Nanobody substitutions against an ArsR/SmtB family transcription factor

The target was a metalloregulator ArsR/SmtB family transcription factor from Ostreibacterium oceani.

Target sequence: MNKIMNKMSQQFKALSDLSRLRIIAALCTYDELCACHLSELLGFANATITRHMALLIAADWVRRNKQGRWVYYRLNTDNPLVQALQPTLIQTFQSDATCQADTTRLAAIIVASAADQKLCKLSTH

Starting nanobody, numbered sequentially: QVQLQESGGGLVQAGGSLRLSCAASGSLNPKYVITWYRQAPGKQREWVATMLYNGRTYYASSVEGRFTLSRDNAKNTVYLQMNSLKPEDTAVYYCNLIQSVRSYWGQGTQVTVSS

The two are predicted to dock like this:
Amino acid sequence: MNKIMNKMSQQFKALSDLSRLRIIAALCTYDELCACHLSELLGFANATITRHMALLIAADWVRRNKQGRWVYYRLNTDNPLVQALQPTLIQTFQSDATCQADTTRLAAIIVASAADQKLCKLSTH
Amino acid sequence: QVQLQESGGGLVQAGGSLRLSCAASGSLNPKYVITWYRQAPGKQREWVATMLYNGRTYYASSVEGRFTLSRDNAKNTVYLQMNSLKPEDTAVYYCNLIQSVRSYWGQGTQVTVSS
Repeated sequence: MNKIMNKMSQQFKALSDLSRLRIIAALCTYDELCACHLSELLGFANATITRHMALLIAADWVRRNKQGRWVYYRLNTDNPLVQALQPTLIQTFQSDATCQADTTRLAAIIVASAADQKLCKLSTH
Repeated sequence: QVQLQESGGGLVQAGGSLRLSCAASGSLNPKYVITWYRQAPGKQREWVATMLYNGRTYYASSVEGRFTLSRDNAKNTVYLQMNSLKPEDTAVYYCNLIQSVRSYWGQGTQVTVSS
């Protein structure tokens, strides 16, 4: 079996989920996010978000970065498929009412978590 | 450390225009997001418009078609052009900057629209 085709299949399967599409849209909107931001946005437990992120990371859509107690996620723009598809995905997401609402909700979530100082630290304990 | 300076508020008659500025300085990440909020007396802070780092803009339905965001990357300044102003646009307007999961606020600028 062709390794290139198997990887490409994995990459598209990773996006075949509405929650993971909303996560990708959020990362197109904000450069970095924590699992706690995504958990609050989507209404899922942190463990569920971590499983979704693991799938996106394995498929080279997302990179994880640890800075002290904070774990951040961002799009893996070094990957050729991510780079090629991102403009089309962004164009689709910007016309979607849910993605617009998510943009506004994320701003509020980030503002509140910055005031609390504890939200993302607890998720990494 | 990020500092924000709003300017351009004032008193204007209904149907008039104002241009607000949000100038950012300090340790800036080029991928920051600017959001304008407004707060009228006795009301909750209301989202107005957002400019993403790639230049995409989003507007509240109450202001879409009348307000326009633009930016000057060399000055790290985002502008809110407010046209066809109505008395209900009267509020203190705040800019908020988000970068690297941190949030910063300006001091606000008063906009008053008389009938």

All structures and outcomes here are computed predictions, plausible but unverified by measurement.

The first design carried p.Asn29Asp in CDR1, where asparagine grazed the target's Asp31. Predicted affinity held about steady, and the starting sequence remained the incumbent. The new carboxylate lay near a like charge, but the contact was probably too peripheral to matter.

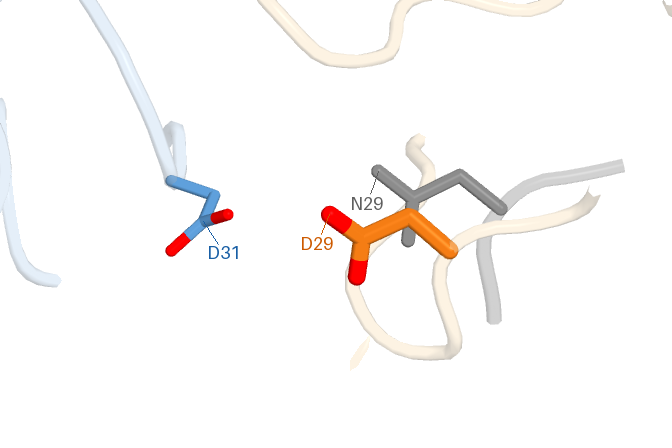
The p.Asn29Asp site beside target Asp31, with the old side chain gray, the new one orange and target residues blue. Each close-up shows one of several predicted models, with close polar atoms joined by dashes; the description keeps to bonds found in a majority of the models.

Nearby, p.Lys31Asp replaced a lysine that formed a salt bridge with the target's Asp31. Relative to the incumbent, it greatly weakened the predicted association and was discarded. No reliable binding geometry emerged, probably because attraction had become repulsion.

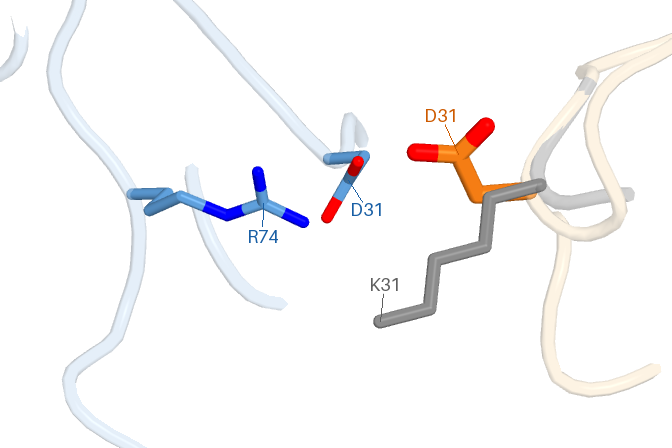
The p.Lys31Asp variant overlaid on the earlier pose, with target Asp31 and Arg74.

The next design combined p.Asn29Asp, p.Tyr53Lys and p.Ile98Leu. Tyr53 in CDR2 lay against target Asp31, and Ile98 in CDR3 against target Tyr30, Ala107 and Ile110. Following these substitutions, the nanobody was predicted to bind far more weakly, and they were dropped. It could not be placed reliably. Since p.Asn29Asp alone was tolerated, suspicion fell on the other two, which were not separated.

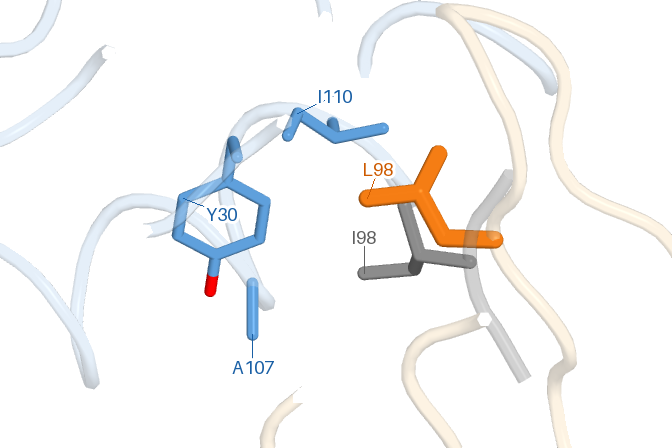
The p.Ile98Leu site with target Tyr30, Ala107 and Ile110.

Another design joined p.Thr50Lys, p.Tyr53Arg and p.Arg102Asn. Thr50 had no stable target contact, Tyr53 met target Asp31, and Arg102 brushed target Ile110. With these, the nanobody was expected to bind much less tightly, so the incumbent stayed. The complex was too uncertain to single out a cause.

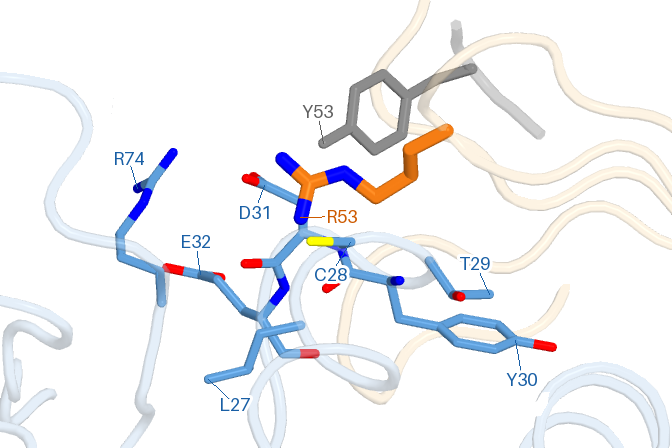
The p.Tyr53Arg variant overlaid on the earlier pose, with target Leu27 through Glu32 and Arg74.

In CDR2, p.Leu52Ile altered a side chain resting on target Thr29. The predicted consequence was strengthened binding, and this design became the incumbent. Isoleucine touched the same residue, so the contacts did not explain the gain; its beta-branched shape may simply have fitted better.

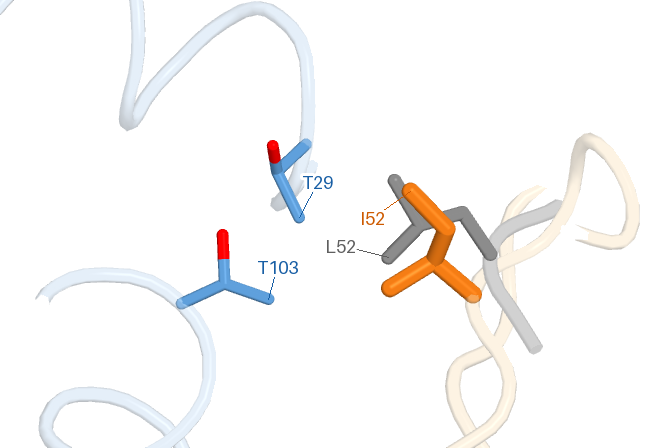
The p.Leu52Ile site with target Thr29 and Thr103.

Back in CDR1, p.Val33Thr changed a valine that sat against target Tyr30. Basically, it pushed predicted binding sharply downward, and valine was kept. No dependable pose was found. Threonine is nearly the same shape, so the likely cost was placing a hydroxyl where the aromatic ring favored a methyl group.

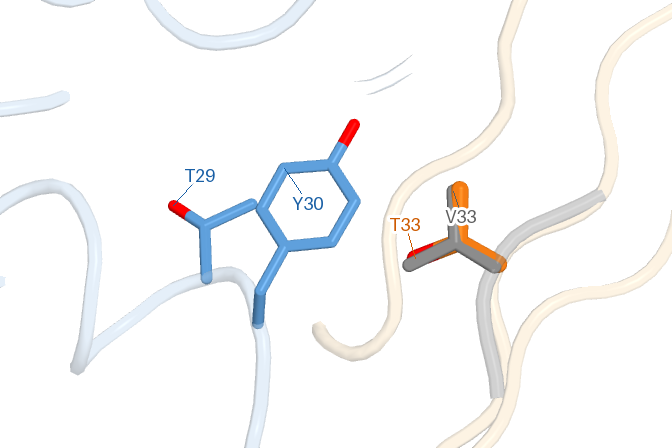
The p.Val33Thr variant overlaid on the earlier pose, with target Thr29 and Tyr30.

Next came p.Asn54Asp, at a CDR2 residue that skimmed target Ile90 and Gln94. Under this substitution, predicted affinity went up, giving a new incumbent. Aspartate only grazed target Cys28 and Ile90, but the binder's Arg56 traded a hydrogen bond to the target's Gln94 backbone for bonds to its Cys28 backbone and Thr29, and also settled against Ile90. The binder's Tyr53 lost contact with target Thr29. The benefit was probably indirect, with the carboxylate helping to orient the arginine.

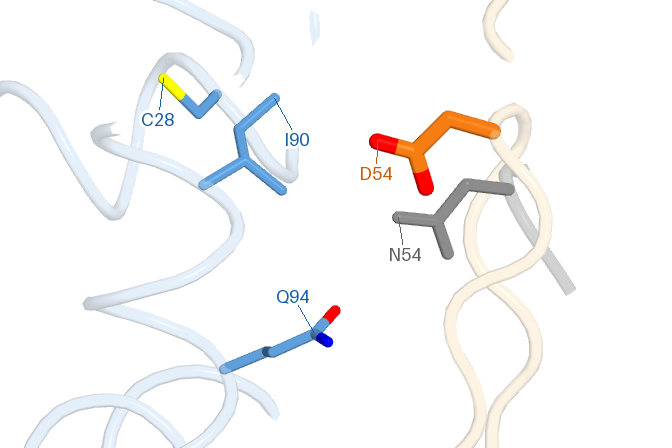
The p.Asn54Asp site with target Cys28, Ile90 and Gln94.

The following design carried p.Thr57Lys, p.Val101Ala and p.Ser103Ala. Thr57 made no consistent contact; in CDR3, Val101 met target Glu32, Leu33, His37 and Tyr72, and Ser103 met target Val111. Together they strengthened the predicted association, and all were carried forward. Lys57 stayed clear of the target, Ala101 retained only Tyr72, and Ala103 kept Val111. The binder's Val33 now reached target Thr29, and its Tyr53 reached Cys28 and Thr29. A slimmer CDR3 may have let the other loops seat better, though no single substitution could be credited.

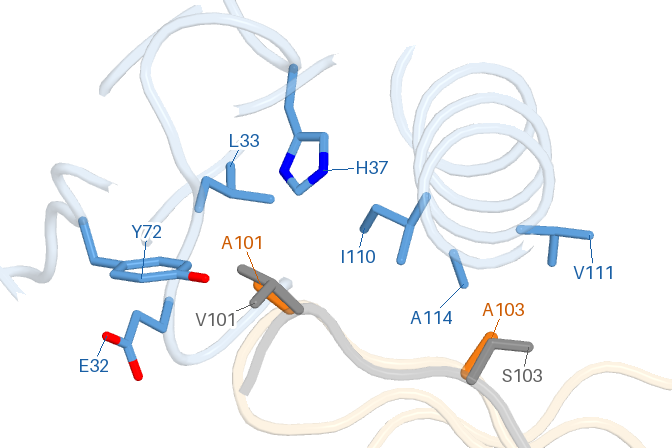
The p.Val101Ala and p.Ser103Ala sites with target Glu32, Leu33, His37, Tyr72 and Val111.

Between those alanines, p.Arg102Tyr replaced the arginine that brushed target Ile110. This nanobody was predicted to bind more weakly and was set aside. Tyrosine lay against target Ala114, but the binder's Val33 and Tyr53 lost their recently gained contacts. Accommodating the ring apparently cost more than it added.

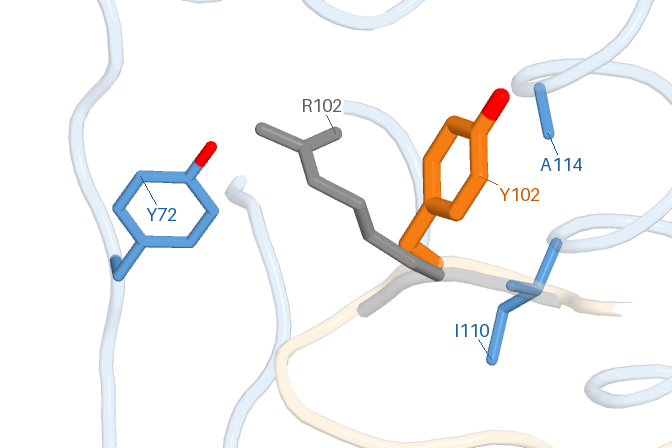
The p.Arg102Tyr site with target Tyr72, Ile110 and Ala114.

Then came p.Asn29Lys, p.Lys31Arg and p.Tyr53Asn together. In the incumbent, Asn29 hydrogen-bonded to target Asp31, Lys31 leaned on that same residue, and Tyr53 contacted target Cys28 and Thr29, bonding to the former's backbone. The design was expected to bind about as tightly and was not adopted. Lys29 only grazed Asp31 and Asn53 lost touch with the target, but Arg31 took over the Cys28 backbone bond and spread across Cys28, Thr29 and Asp31. With the binder's Arg56 and Ser100 also adding contacts, gains plausibly offset losses.

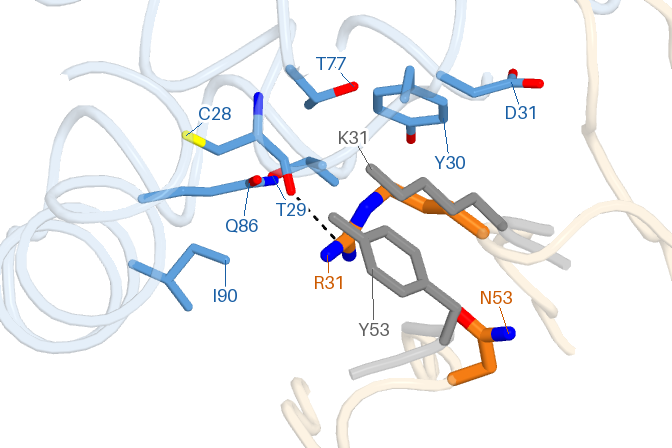
The p.Lys31Arg and p.Tyr53Asn sites with target Cys28, Thr29, Tyr30 and Asp31.

At the end of CDR2, p.Tyr59Leu removed a ring that lightly touched target Gln100. The predicted consequence was essentially preserved binding, and the incumbent stood. Leucine made no lasting contact, suggesting that this position contributed little.

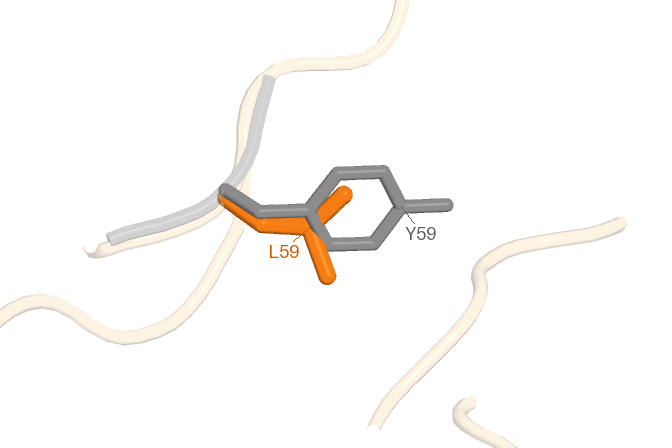
The p.Tyr59Leu site, with no target residue near enough to be drawn.

The substitution p.Lys31Arg was then tested alone, replacing the lysine against target Asp31. It pushed predicted binding neither way appreciably, so lysine stayed. Arginine kept that contact and added a hydrogen bond to the target's Leu27 backbone. Either long, positive side chain seemed to suit this acidic spot.

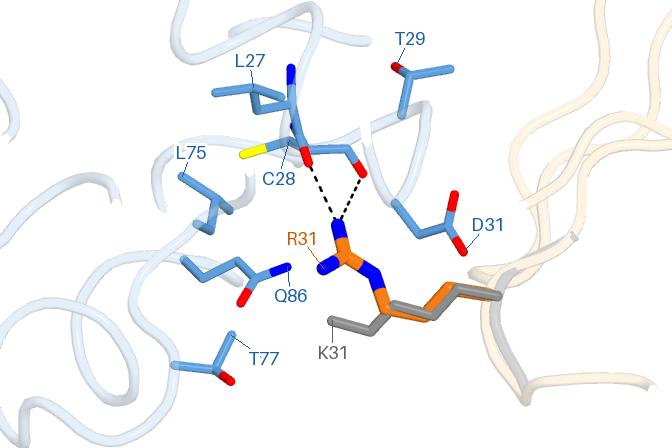
The p.Lys31Arg site with target Leu27, Cys28, Thr29 and Asp31.

In CDR3, p.Ser100Phe changed a serine whose backbone hydrogen-bonded to target Asp31. Predicted affinity went down steeply, and the design was discarded. Phenylalanine merely skimmed target Glu32 and Arg74, while the backbone bond and the contact of binder Val33 with target Thr29 disappeared. The bulky ring probably kept the loop from approaching closely.

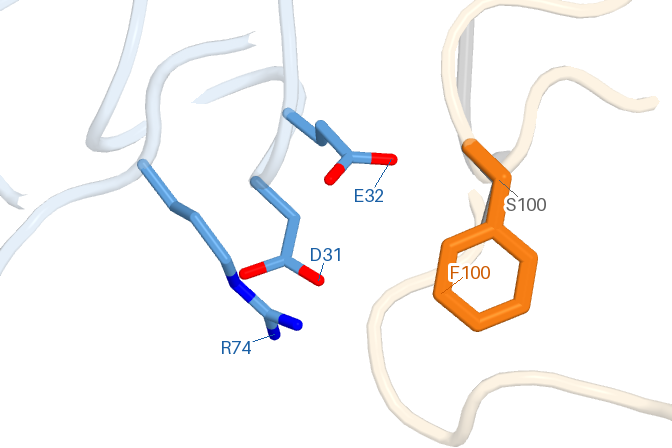
The p.Ser100Phe site with target Asp31, Glu32 and Arg74.

A further design combined p.Lys31Ala, p.Ala101Val and p.Ala103Ile, at residues touching target Asp31, Tyr72 and Val111, respectively. Relative to the incumbent, it greatly weakened the predicted association and was not kept. Ala31 still touched Asp31, Val101 met Glu32 and His37, and Ile103 met Ile110 and Val111. However, the nanobody shifted, losing its Asn29 hydrogen bond and its Tyr53 contacts with target Cys28 and Thr29. Added CDR3 bulk, the lost positive charge or both could have been responsible.

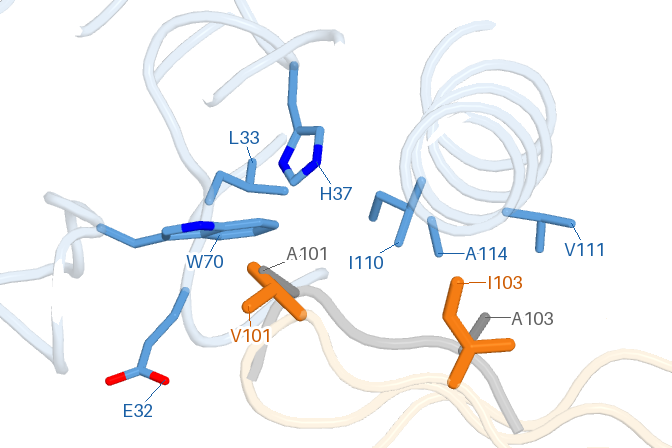
The p.Ala101Val and p.Ala103Ile sites with target Glu32, His37, Ile110 and Val111.

Another grouped p.Tyr58Asp, p.Tyr59Phe and p.Ala103Gly. Tyr58 lay on target Gln100 and Thr103, Tyr59 grazed Gln100, and Ala103 rested on target Val111. This nanobody was predicted to bind far more weakly and was dropped. Asp58 scarcely reached Gln100, Phe59 made no stable contact, and Gly103 only brushed target Ile110 and Ala114. The binder's Lys31 regained its salt bridge, but its Val33, Tyr53 and Ser100 each lost a contact. Since position 59 had tolerated leucine, losing the Tyr58 ring or the Ala103 methyl was the likelier cause.

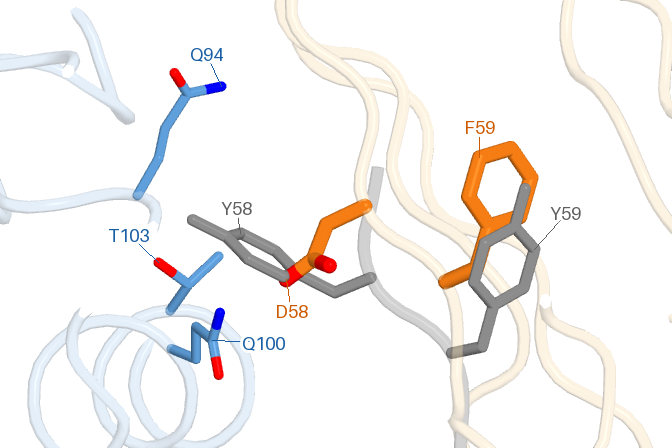
The p.Tyr58Asp and p.Tyr59Phe sites with target Gln94, Gln100 and Thr103.

With p.Ile98Pro, at the isoleucine nestled against target Tyr30, Ala107 and Ile110, the nanobody was expected to bind much less tightly. The incumbent was retained. No credible placement emerged; proline probably both removed hydrophobic contact and distorted the base of CDR3.

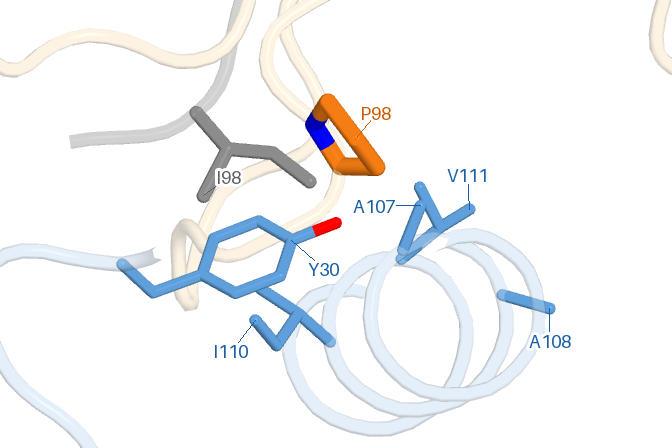
The p.Ile98Pro variant overlaid on the earlier pose, with target Tyr30, Ala107 and Ile110.

The substitution p.Ser100Arg revisited the serine whose backbone bonded to target Asp31. The predicted consequence was weakened binding, and serine stayed. Arginine just reached target Glu32 and Tyr72, and the backbone bond and the contact of binder Val33 with target Thr29 were again lost. Size was the likely problem, although this flexible, positive side chain cost less than phenylalanine.

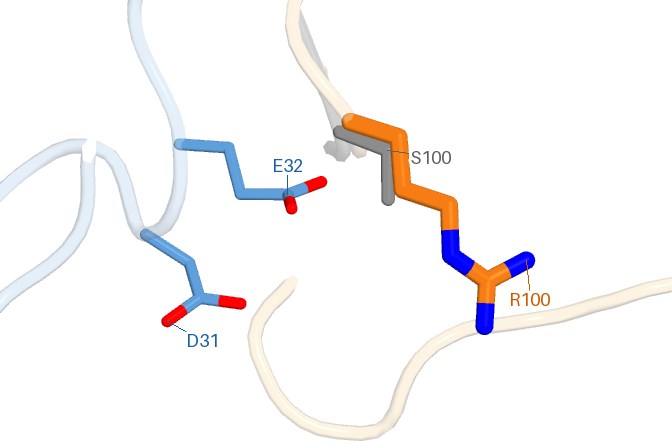
The p.Ser100Arg site with target Asp31 and Glu32.

The best design carried p.Leu52Ile, p.Asn54Asp, p.Thr57Lys, p.Val101Ala and p.Ser103Ala. It had a confidently modelled interface and was predicted to bind far more strongly than the starting nanobody.

Final sequence: QVQLQESGGGLVQAGGSLRLSCAASGSLNPKYVITWYRQAPGKQREWVATMIYDGRKYYASSVEGRFTLSRDNAKNTVYLQMNSLKPEDTAVYYCNLIQSARAYWGQGTQVTVSS

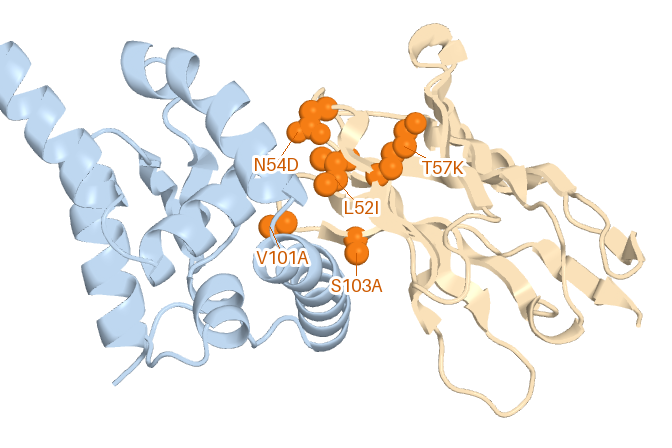
The final complex, with the target pale blue, the binder pale orange and side chains differing from the start as orange spheres.

Overall, the predictions favored a binder fitted closely around the target's Cys28 to Asp31 stretch. That meant nonpolar Val33 and Ile52 against target Thr29 and Tyr30, lysine or arginine at binder position 31 facing target Asp31, and Asp54 beside an Arg56 bonded to target Cys28 and Thr29. The binder's Tyr53 also contacted that pair, but was replaceable in a design where Arg31 took over. Along the target's helix from Gln100 to Val111, the favored arrangement kept the binder's Ile98 and Tyr58, along with framework Trp47 and Trp105, which were never varied.

In CDR3, the predictions favored small side chains: serine at 100 and, on evidence from combined substitutions only, alanine at 101 and 103. Binder positions 29 and 59 were forgiving. They argued against a negative charge at binder position 31, a hydroxyl at 33, proline at 98, bulk at 100 and tyrosine at 102, and against gaining CDR3 contacts at the expense of those around target Cys28 and Thr29.